Nanobody variants against a HicB-like antitoxin domain

The target is a HicB-like antitoxin domain-containing protein from Lactobacillales, and the chain used here may be only one domain of it. HicB antitoxins are best known for neutralizing their partner HicA toxins, which cleave RNA.

Target sequence: MLFYLAVFTQGERYITVTFPDIPSAITQGKTQEEALEMAQEVLGFALEDYEKYPKASDIVELQKQHPESTIAVIGIDMAAYNRRYHSKKAPNPFD

The site combines several kinds of surface. Its strands offer Thr16, Thr18, Ile26, Thr27 and Gln28, a mostly polar strip with one greasy residue. Its helices add the hydrophobic Val42 and Phe45, the acidic Glu48 and Asp49, and the basic Lys88. Loops supply Tyr14, Pro23, Ser24 and, near the C-terminus, a stretch from Ala90 to Phe94.

The binder is a nanobody of 113 residues, numbered here straight along the chain rather than by an antibody scheme. Structures and outcomes alike were computed, with each variant judged on its modelled complex; nothing was measured, and whether any of these designs really binds is unknown. The starting design had no modelled pose that could be trusted, so its contacts cannot be described.

Starting binder: EVQLVESGGGVVQPGGSLRLSCVASRIEFFLYQGAWYRQTPGNQRDWLATIFYNGATFYADSVKGRFTVSRDNAKNTVYLQMNSLRPEDTALYYCRDMSALYWGQGTLVTVSS

A model of the two together, with the target as the first chain:
Amino acid sequence: MLFYLAVFTQGERYITVTFPDIPSAITQGKTQEEALEMAQEVLGFALEDYEKYPKASDIVELQKQHPESTIAVIGIDMAAYNRRYHSKKAPNPFD
Amino acid sequence: EVQLVESGGGVVQPGGSLRLSCVASRIEFFLYQGAWYRQTPGNQRDWLATIFYNGATFYADSVKGRFTVSRDNAKNTVYLQMNSLRPEDTALYYCRDMSALYWGQGTLVTVSS
């Protein structure tokens, strides 16, 4: 079970979700519920490319950097994620 | 089964420009979140940019200001405009969407004098 902090930022029409420790994990939703669901999906999708998972940031320091955003802890079980999506990484063209 | 097909790679001099394209293999497949990656030998894939169906864009710091991701929803195509190319941009470039199960062959960009 892995846990990463997600920053939820309300825009005009969409809530943008970013993961400070996983730059490629970016998504959005029209509601908080949709944004939360998309956050879990994008976290799994982004982590597929890592052999070693990034360290997670501290929530207190992150909240100071984003005072107008909501910060949530997003959990992912990568084994369950991989089974659910039948995800296999394509052969690396350089391997 | 849906595959994404990259094109537009080639050989270009430093300071040059290229535009890459990404299309789905099936016309009914809509690219909701198009993302560009690149990979050099011996390294993991690096994320470069993401564009959403509503036009919102996000960039890795390493390419911000030089690369622009865009889309044409009528053609179901996502583009990567690469300007001010450097030798270190030499790589195999891939696009991906969350519904794509496999990486394709990519399109090779070589920046060399």

Each variant below was made from the parent sequence, meaning the best design up to that point.

Entry N54D, a swap in CDR2 — predicted effect: favorable for binding. Asp54 was modelled against the target's Tyr14. Asn and Asp are nearly the same size, so the main change was a negative charge in place of a neutral amide. With no reliable pose for the Asn54 version, the contacts cannot show why the charge helped. D54 was carried forward into the parent sequence.

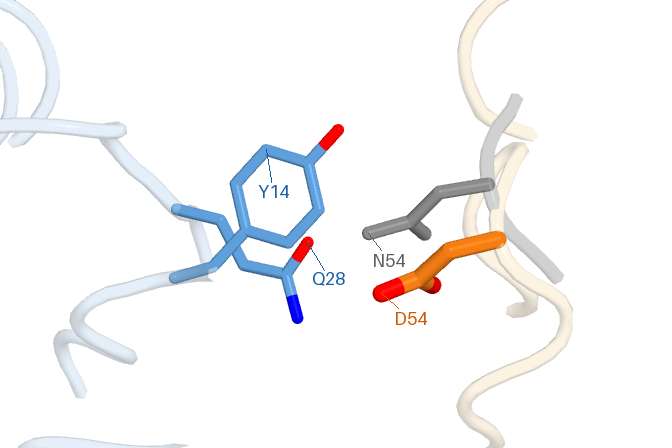
Close-up of N54D, with the old side chain in gray, the new one in orange and the target's Tyr14 and Gln28 in blue. Here and below, any dashes link polar atoms that lie close in one sampled model; the text follows the consensus of the predictions, so the two can differ.

Per the modelling, D54M, at the same CDR2 position, appears to compromise binding. Asp54 had been resting on the target's Tyr14; with Met54 the model no longer settled on a pose that could be trusted, so no replacement contact can be named. Met is uncharged and greasy, and a likely reason is that this spot suits a polar side chain better. The parent sequence kept Asp54.

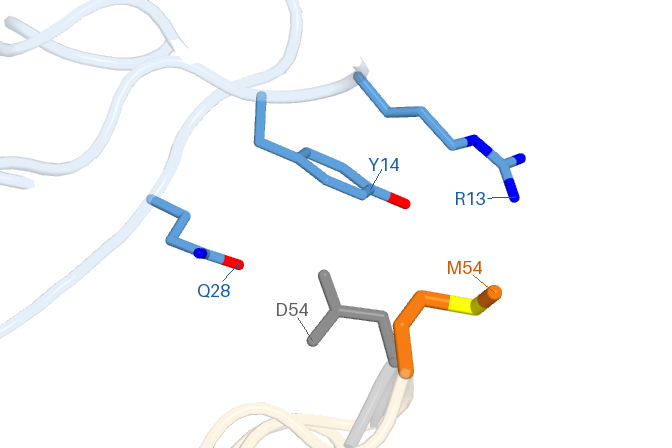
Close-up of D54M, with the target's Arg13, Tyr14 and Gln28.

Logged D54S together with L101F, one swap in CDR2 and one in CDR3. Predicted affinity for the target: worsened. Ser54 still touched the target's Tyr14 and even gained a hydrogen bond to Gln28. At the other site, Leu101 had packed against Phe45 and Tyr85, while Phe101 kept only Tyr85. The loss of Phe45 may have mattered, but the pair was not separated, so neither swap can be blamed alone. The parent sequence stayed as it was.

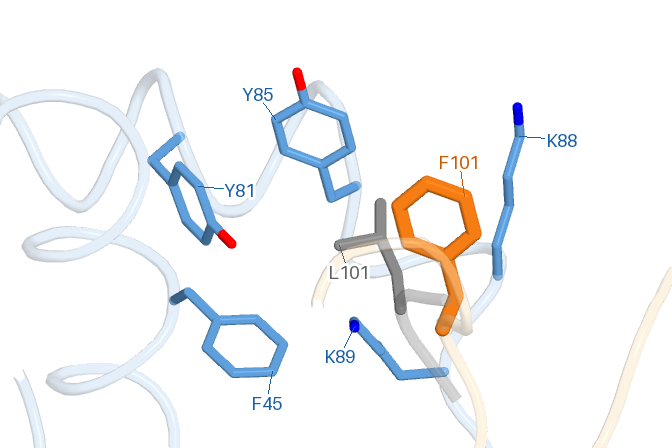
Close-up of L101F, with the target's Phe45, Tyr81, Tyr85, Lys88 and Lys89.

Entry Y102H, in CDR3 — predicted effect: about neutral for binding. Tyr102 had lain against the target's Lys88. His102 kept that contact and added a hydrogen bond from its side chain to the backbone of Lys88. The extra bond may have been offset by the smaller ring's reduced contact area. The parent sequence kept Tyr102.

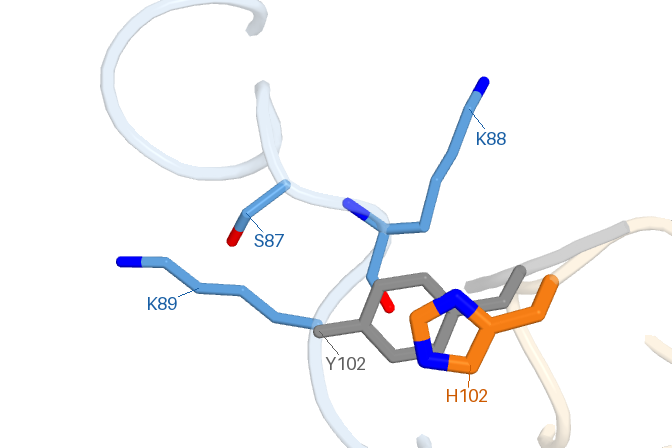
Close-up of Y102H, with the target's Ser87, Lys88 and Lys89.

Per the modelling, F52T with A56Q, both in CDR2, appears to boost binding, and by a large margin. Phe52 had covered the target's Ile26, Thr27 and Gln28, whereas Thr52 touched only Gln28. Ala56 had made little more than glancing contact with Gln28; Gln56 formed a hydrogen bond to Thr16. Around them, Gln33 now met Thr27, Thr50 met Ile26 and Tyr53 met Tyr14, though Phe58 lost Thr16. Removing a bulky ring may have let these neighbors come closer, but the two swaps were never tested apart. Both were carried forward.

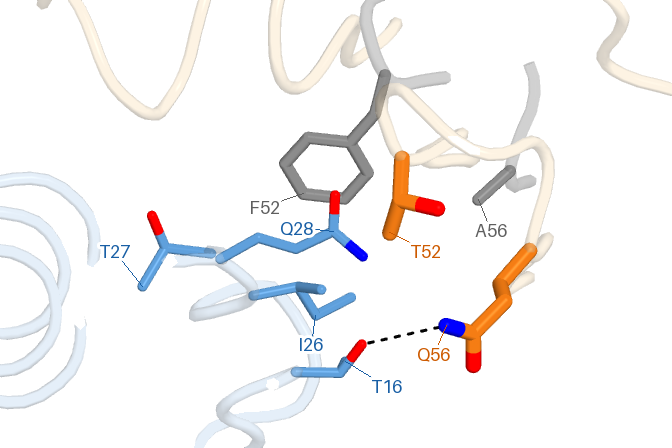
Close-up of F52T and A56Q, with the target's Thr16, Ile26, Thr27 and Gln28.

Logged R96L, in CDR3. Predicted affinity for the target: maintained, more or less. Arg96 had packed on the target's Phe45 and formed salt bridges with Glu48 and Asp49; Leu96 kept only the Phe45 contact. Meanwhile the binder's framework Arg45 moved in, packing on Phe45, bonding to its backbone and pairing with Glu48, while Asp54 let go of Tyr14. The second arginine probably made up for much of the lost charge pairing. The parent sequence kept Arg96.

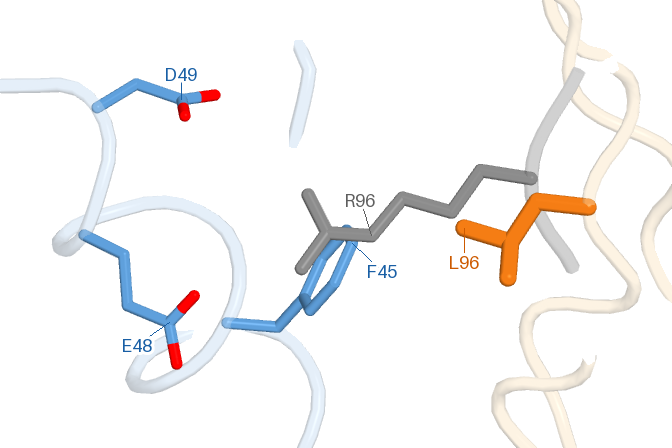
Close-up of R96L, with the target's Phe45, Glu48 and Asp49.

Entry Y53F, in CDR2 — predicted effect: close to neutral for binding. Tyr53 had stacked on the target's Tyr14, and its backbone had bonded to Gln28. Phe53 held on to Tyr14 but lost the backbone bond. The aromatic ring, which both residues have, is probably the more useful part, with the hydroxyl adding little. The parent sequence kept Tyr53.

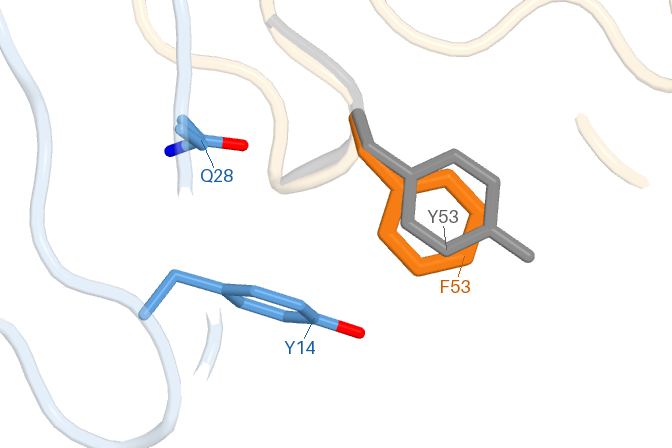
Close-up of Y53F, with the target's Tyr14 and Gln28.

Per the modelling, T50F, in CDR2, appears to compromise binding. Thr50 had touched the target's Ile26, and Phe50 covered both Ile26 and Thr27. Arg45 also gained contacts with Phe45 and a salt bridge with Glu48. Against that, Asp54 lost both Tyr14 and its hydrogen bond to Gln28, and Gln56 lost its bond to Thr16. The larger ring probably crowded the surface and pushed these polar neighbors out of place. The parent sequence kept Thr50.

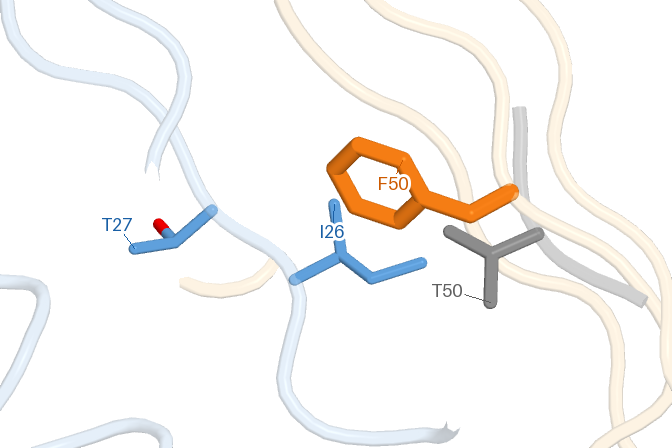
Close-up of T50F, with the target's Ile26 and Thr27.

Logged Q33V with Y53M, one swap in CDR1 and one in CDR2. Predicted affinity for the target: roughly maintained. Gln33 had met the target's Thr27; Val33 reached Thr27 and Gln28. Met53 kept the packing on Tyr14 and the backbone bond to Gln28, and also packed on Gln28. Elsewhere there were losses: Thr52 and Asp54 left Gln28, and Asp54 now sat near the like-charged Glu12, bonded to its backbone. The salt bridge to Glu48 passed from Arg96 to Arg45. These gains and losses may simply have cancelled. The parent sequence kept Gln33 and Tyr53.

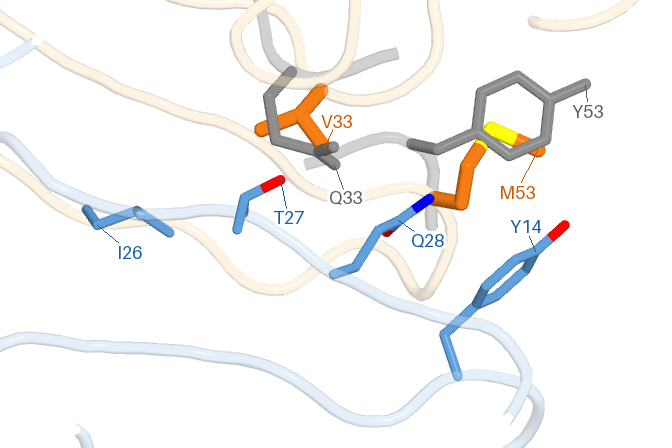
Close-up of Q33V and Y53M, with the target's Tyr14, Ile26, Thr27 and Gln28.

Entry D54L, in CDR2 — predicted effect: strongly unfavorable for binding. By this stage Asp54 both packed on the target's Tyr14 and hydrogen-bonded to Gln28. Leu54 kept the packing but cannot make a side-chain hydrogen bond. The whole pose shifted: Gln33 left Thr27 for the backbone of Ile26, Gln39 lost Phe94, and Gln56 bonded to Gln28. Losing the polar group probably undid part of what held the loop in place. The parent sequence kept Asp54.

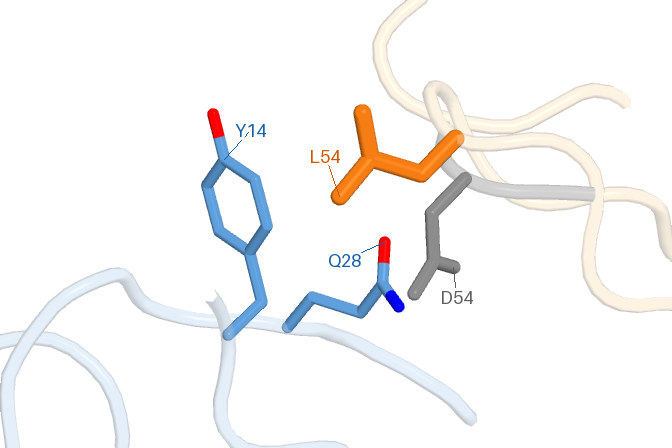
Close-up of D54L, with the target's Tyr14 and Gln28.

Per the modelling, D54L with L101E, in CDR2 and CDR3, appears to compromise binding severely. Leu54 again kept Tyr14 and lost the bond to Gln28, although Thr52 and Gln56 both formed bonds to Gln28. Leu101 had only grazed the target's Tyr85 and Lys88; Glu101 packed on Lys88, an oppositely charged residue, but no salt bridge was seen. Since D54L alone had already been predicted to do great harm, Glu101 evidently did not rescue it. Neither swap was kept.

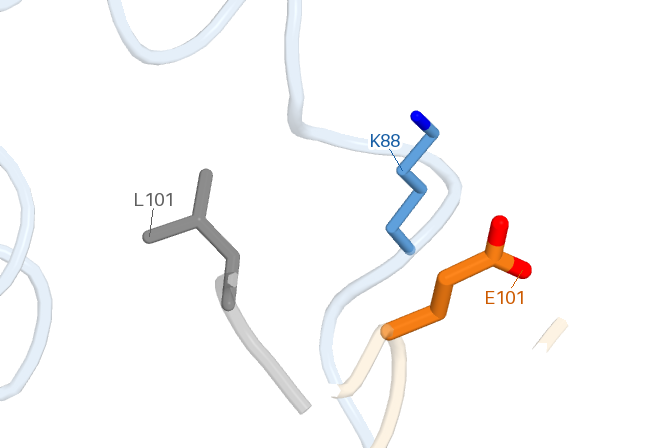
Close-up of L101E beside the target's Lys88, with the old binder laid onto the new pose.

Logged L101G, in CDR3. Predicted affinity for the target: improved. Leu101 had made only marginal contact with the target's Tyr85 and Lys88, and Gly101, with no side chain, made equally marginal contact with Phe45 and Lys88. Little was there to lose, but the contacts do not explain why the design gained. G101 was carried forward into the parent sequence.

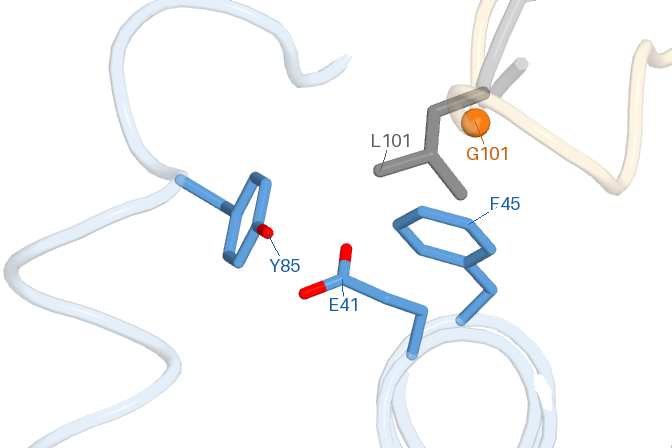
Close-up of L101G, with the target's Glu41, Phe45 and Tyr85.

Entry Y53T with F58L, both in CDR2 — predicted effect: strongly unfavorable for binding. Thr53 still touched the target's Tyr14 but lost the backbone bond to Gln28. Phe58 had packed on Thr18 and Ile26, while Leu58 only brushed Pro23 and Ile26. Gln33 also lost Gln28 and Trp47 lost Ile26, with just a new contact from Thr52 to Ile26 in return. Both swaps replaced an aromatic ring with something smaller, which probably thinned the packing; their shares cannot be split. The parent sequence was unchanged.

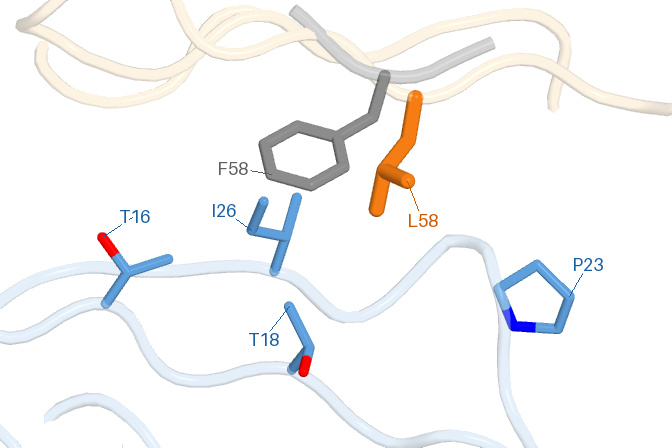
Close-up of F58L, with the target's Thr16, Thr18, Pro23 and Ile26.

Per the modelling, R96M with A100I, both in CDR3, appears to compromise binding. Arg96 had packed on the target's Phe45, bonded to its backbone and formed a salt bridge with Glu48; Met96 kept only the packing. Ala100 had barely reached Phe45 and Lys88, and Ile100 held no steady contact. Met98 and Trp103 gained Phe45, but Gln33 exchanged its contacts with Thr27 and Gln28 for a bond to the backbone of Ile26. This time no other residue took over Glu48, which may be part of the cost. The parent sequence kept Arg96 and Ala100.

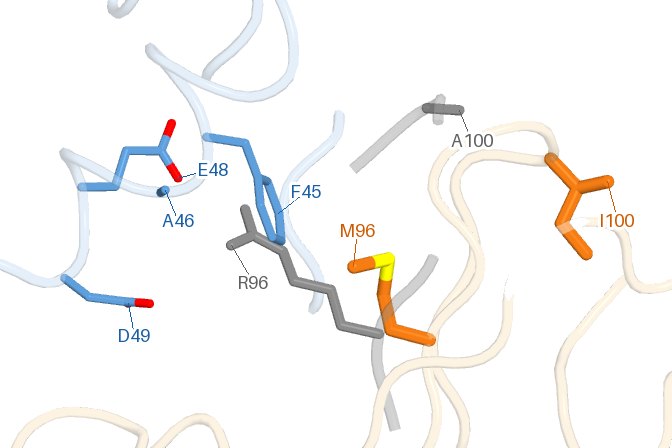
Close-up of R96M and A100I, with the target's Phe45, Ala46, Glu48 and Asp49.

Logged F58L with R96K, in CDR2 and CDR3. Predicted affinity for the target: much worsened. Lys96 kept all of Arg96's contacts, with Phe45 and Glu48, and added a salt bridge to Asp49. Leu58 kept the target's Ile26 but lost Thr18, and again Gln33 lost Gln28 and Trp47 lost Ile26. The smaller, non-aromatic Leu58 is therefore the likelier source of the harm, though the pair was not separated. The parent sequence kept Phe58 and Arg96.

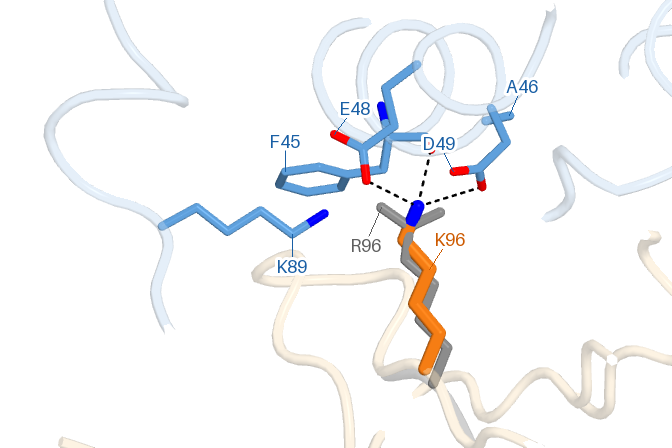
Close-up of R96K, with the target's Phe45, Ala46, Glu48, Asp49 and Lys89.

Entry T50W, in CDR2 — predicted effect: strongly unfavorable for binding. Thr50 had touched only the target's Ile26; Trp50 spread over Ser24, Ile26 and Val42. Yet Gln33 and Trp47 lost their packing on Gln28 and Ile26, and Phe58 lost Thr18. As with Phe50, a large ring gained contacts of its own while its neighbors lost theirs, probably through crowding. The parent sequence kept Thr50.

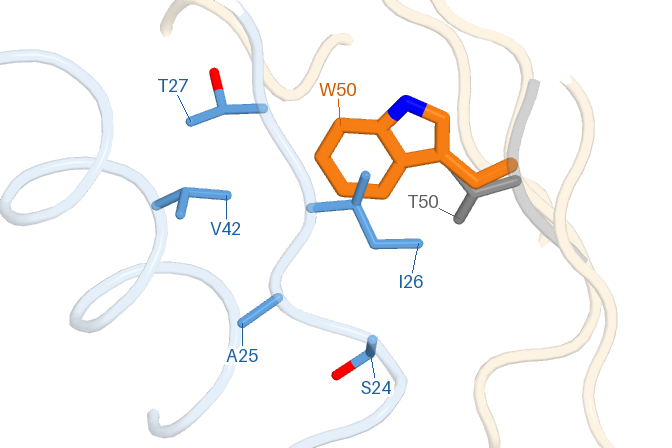
Close-up of T50W, with the target's Ser24, Ala25, Ile26, Thr27 and Val42.

The best design overall was therefore the one carrying N54D, F52T, A56Q and L101G, predicted to be far better than the start and modelled with a confident interface.

Final binder: EVQLVESGGGVVQPGGSLRLSCVASRIEFFLYQGAWYRQTPGNQRDWLATITYDGQTFYADSVKGRFTVSRDNAKNTVYLQMNSLRPEDTALYYCRDMSAGYWGQGTLVTVSS

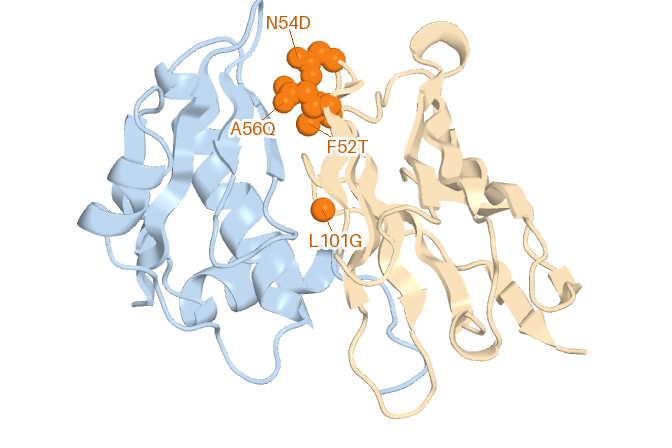
The whole final complex, with the target in pale blue, the binder in pale orange and the side chains that differ from the start as orange spheres.

What this target wants, as far as the predictions go, is a CDR2 that is polar at its tip and modest in bulk, flanked by aromatic packing. At position 54 they favor Asp, which meets Tyr14 and Gln28. Leu there was strongly unfavorable by itself, Met was also worse, and Ser was worse in a pair. Thr52 and Gln56 are favored together, next to Gln28 and Thr16, with their separate shares unknown. Position 50 should stay small, because Phe and Trp both looked worse despite touching more of the target.

Position 58 seems to need Phe against Thr18 and Ile26, since both pairs containing Leu58 fared far worse. Position 53 is more forgiving: Phe was about as good as Tyr, and so was Met alongside Q33V, while Thr appeared only in a failing pair. The same Met53 pair suggests that position 33 can take Val as well as Gln.

In CDR3, a positive charge at position 96 suits Phe45 and the acidic Glu48, but it is not strictly required. Leu96 was tolerated when Arg45 stepped in, whereas Met96 came out worse in a pair. Gly is favored at 101 for reasons the contacts leave open, and either Tyr or His serves at 102 beside Lys88. The framework also carries part of the final interface, with Trp47 on Pro23, Ser24 and Ile26, and Gln39, Arg45 and Leu92 along the Pro91 to Phe94 stretch. Those positions were never varied, so keeping them is the cautious choice.

The main things to avoid are greasy side chains at 54, large rings at 50 and the loss of the ring at 58. More broadly, a swap that adds contacts at its own position can still be predicted to weaken the whole if it costs its neighbors theirs.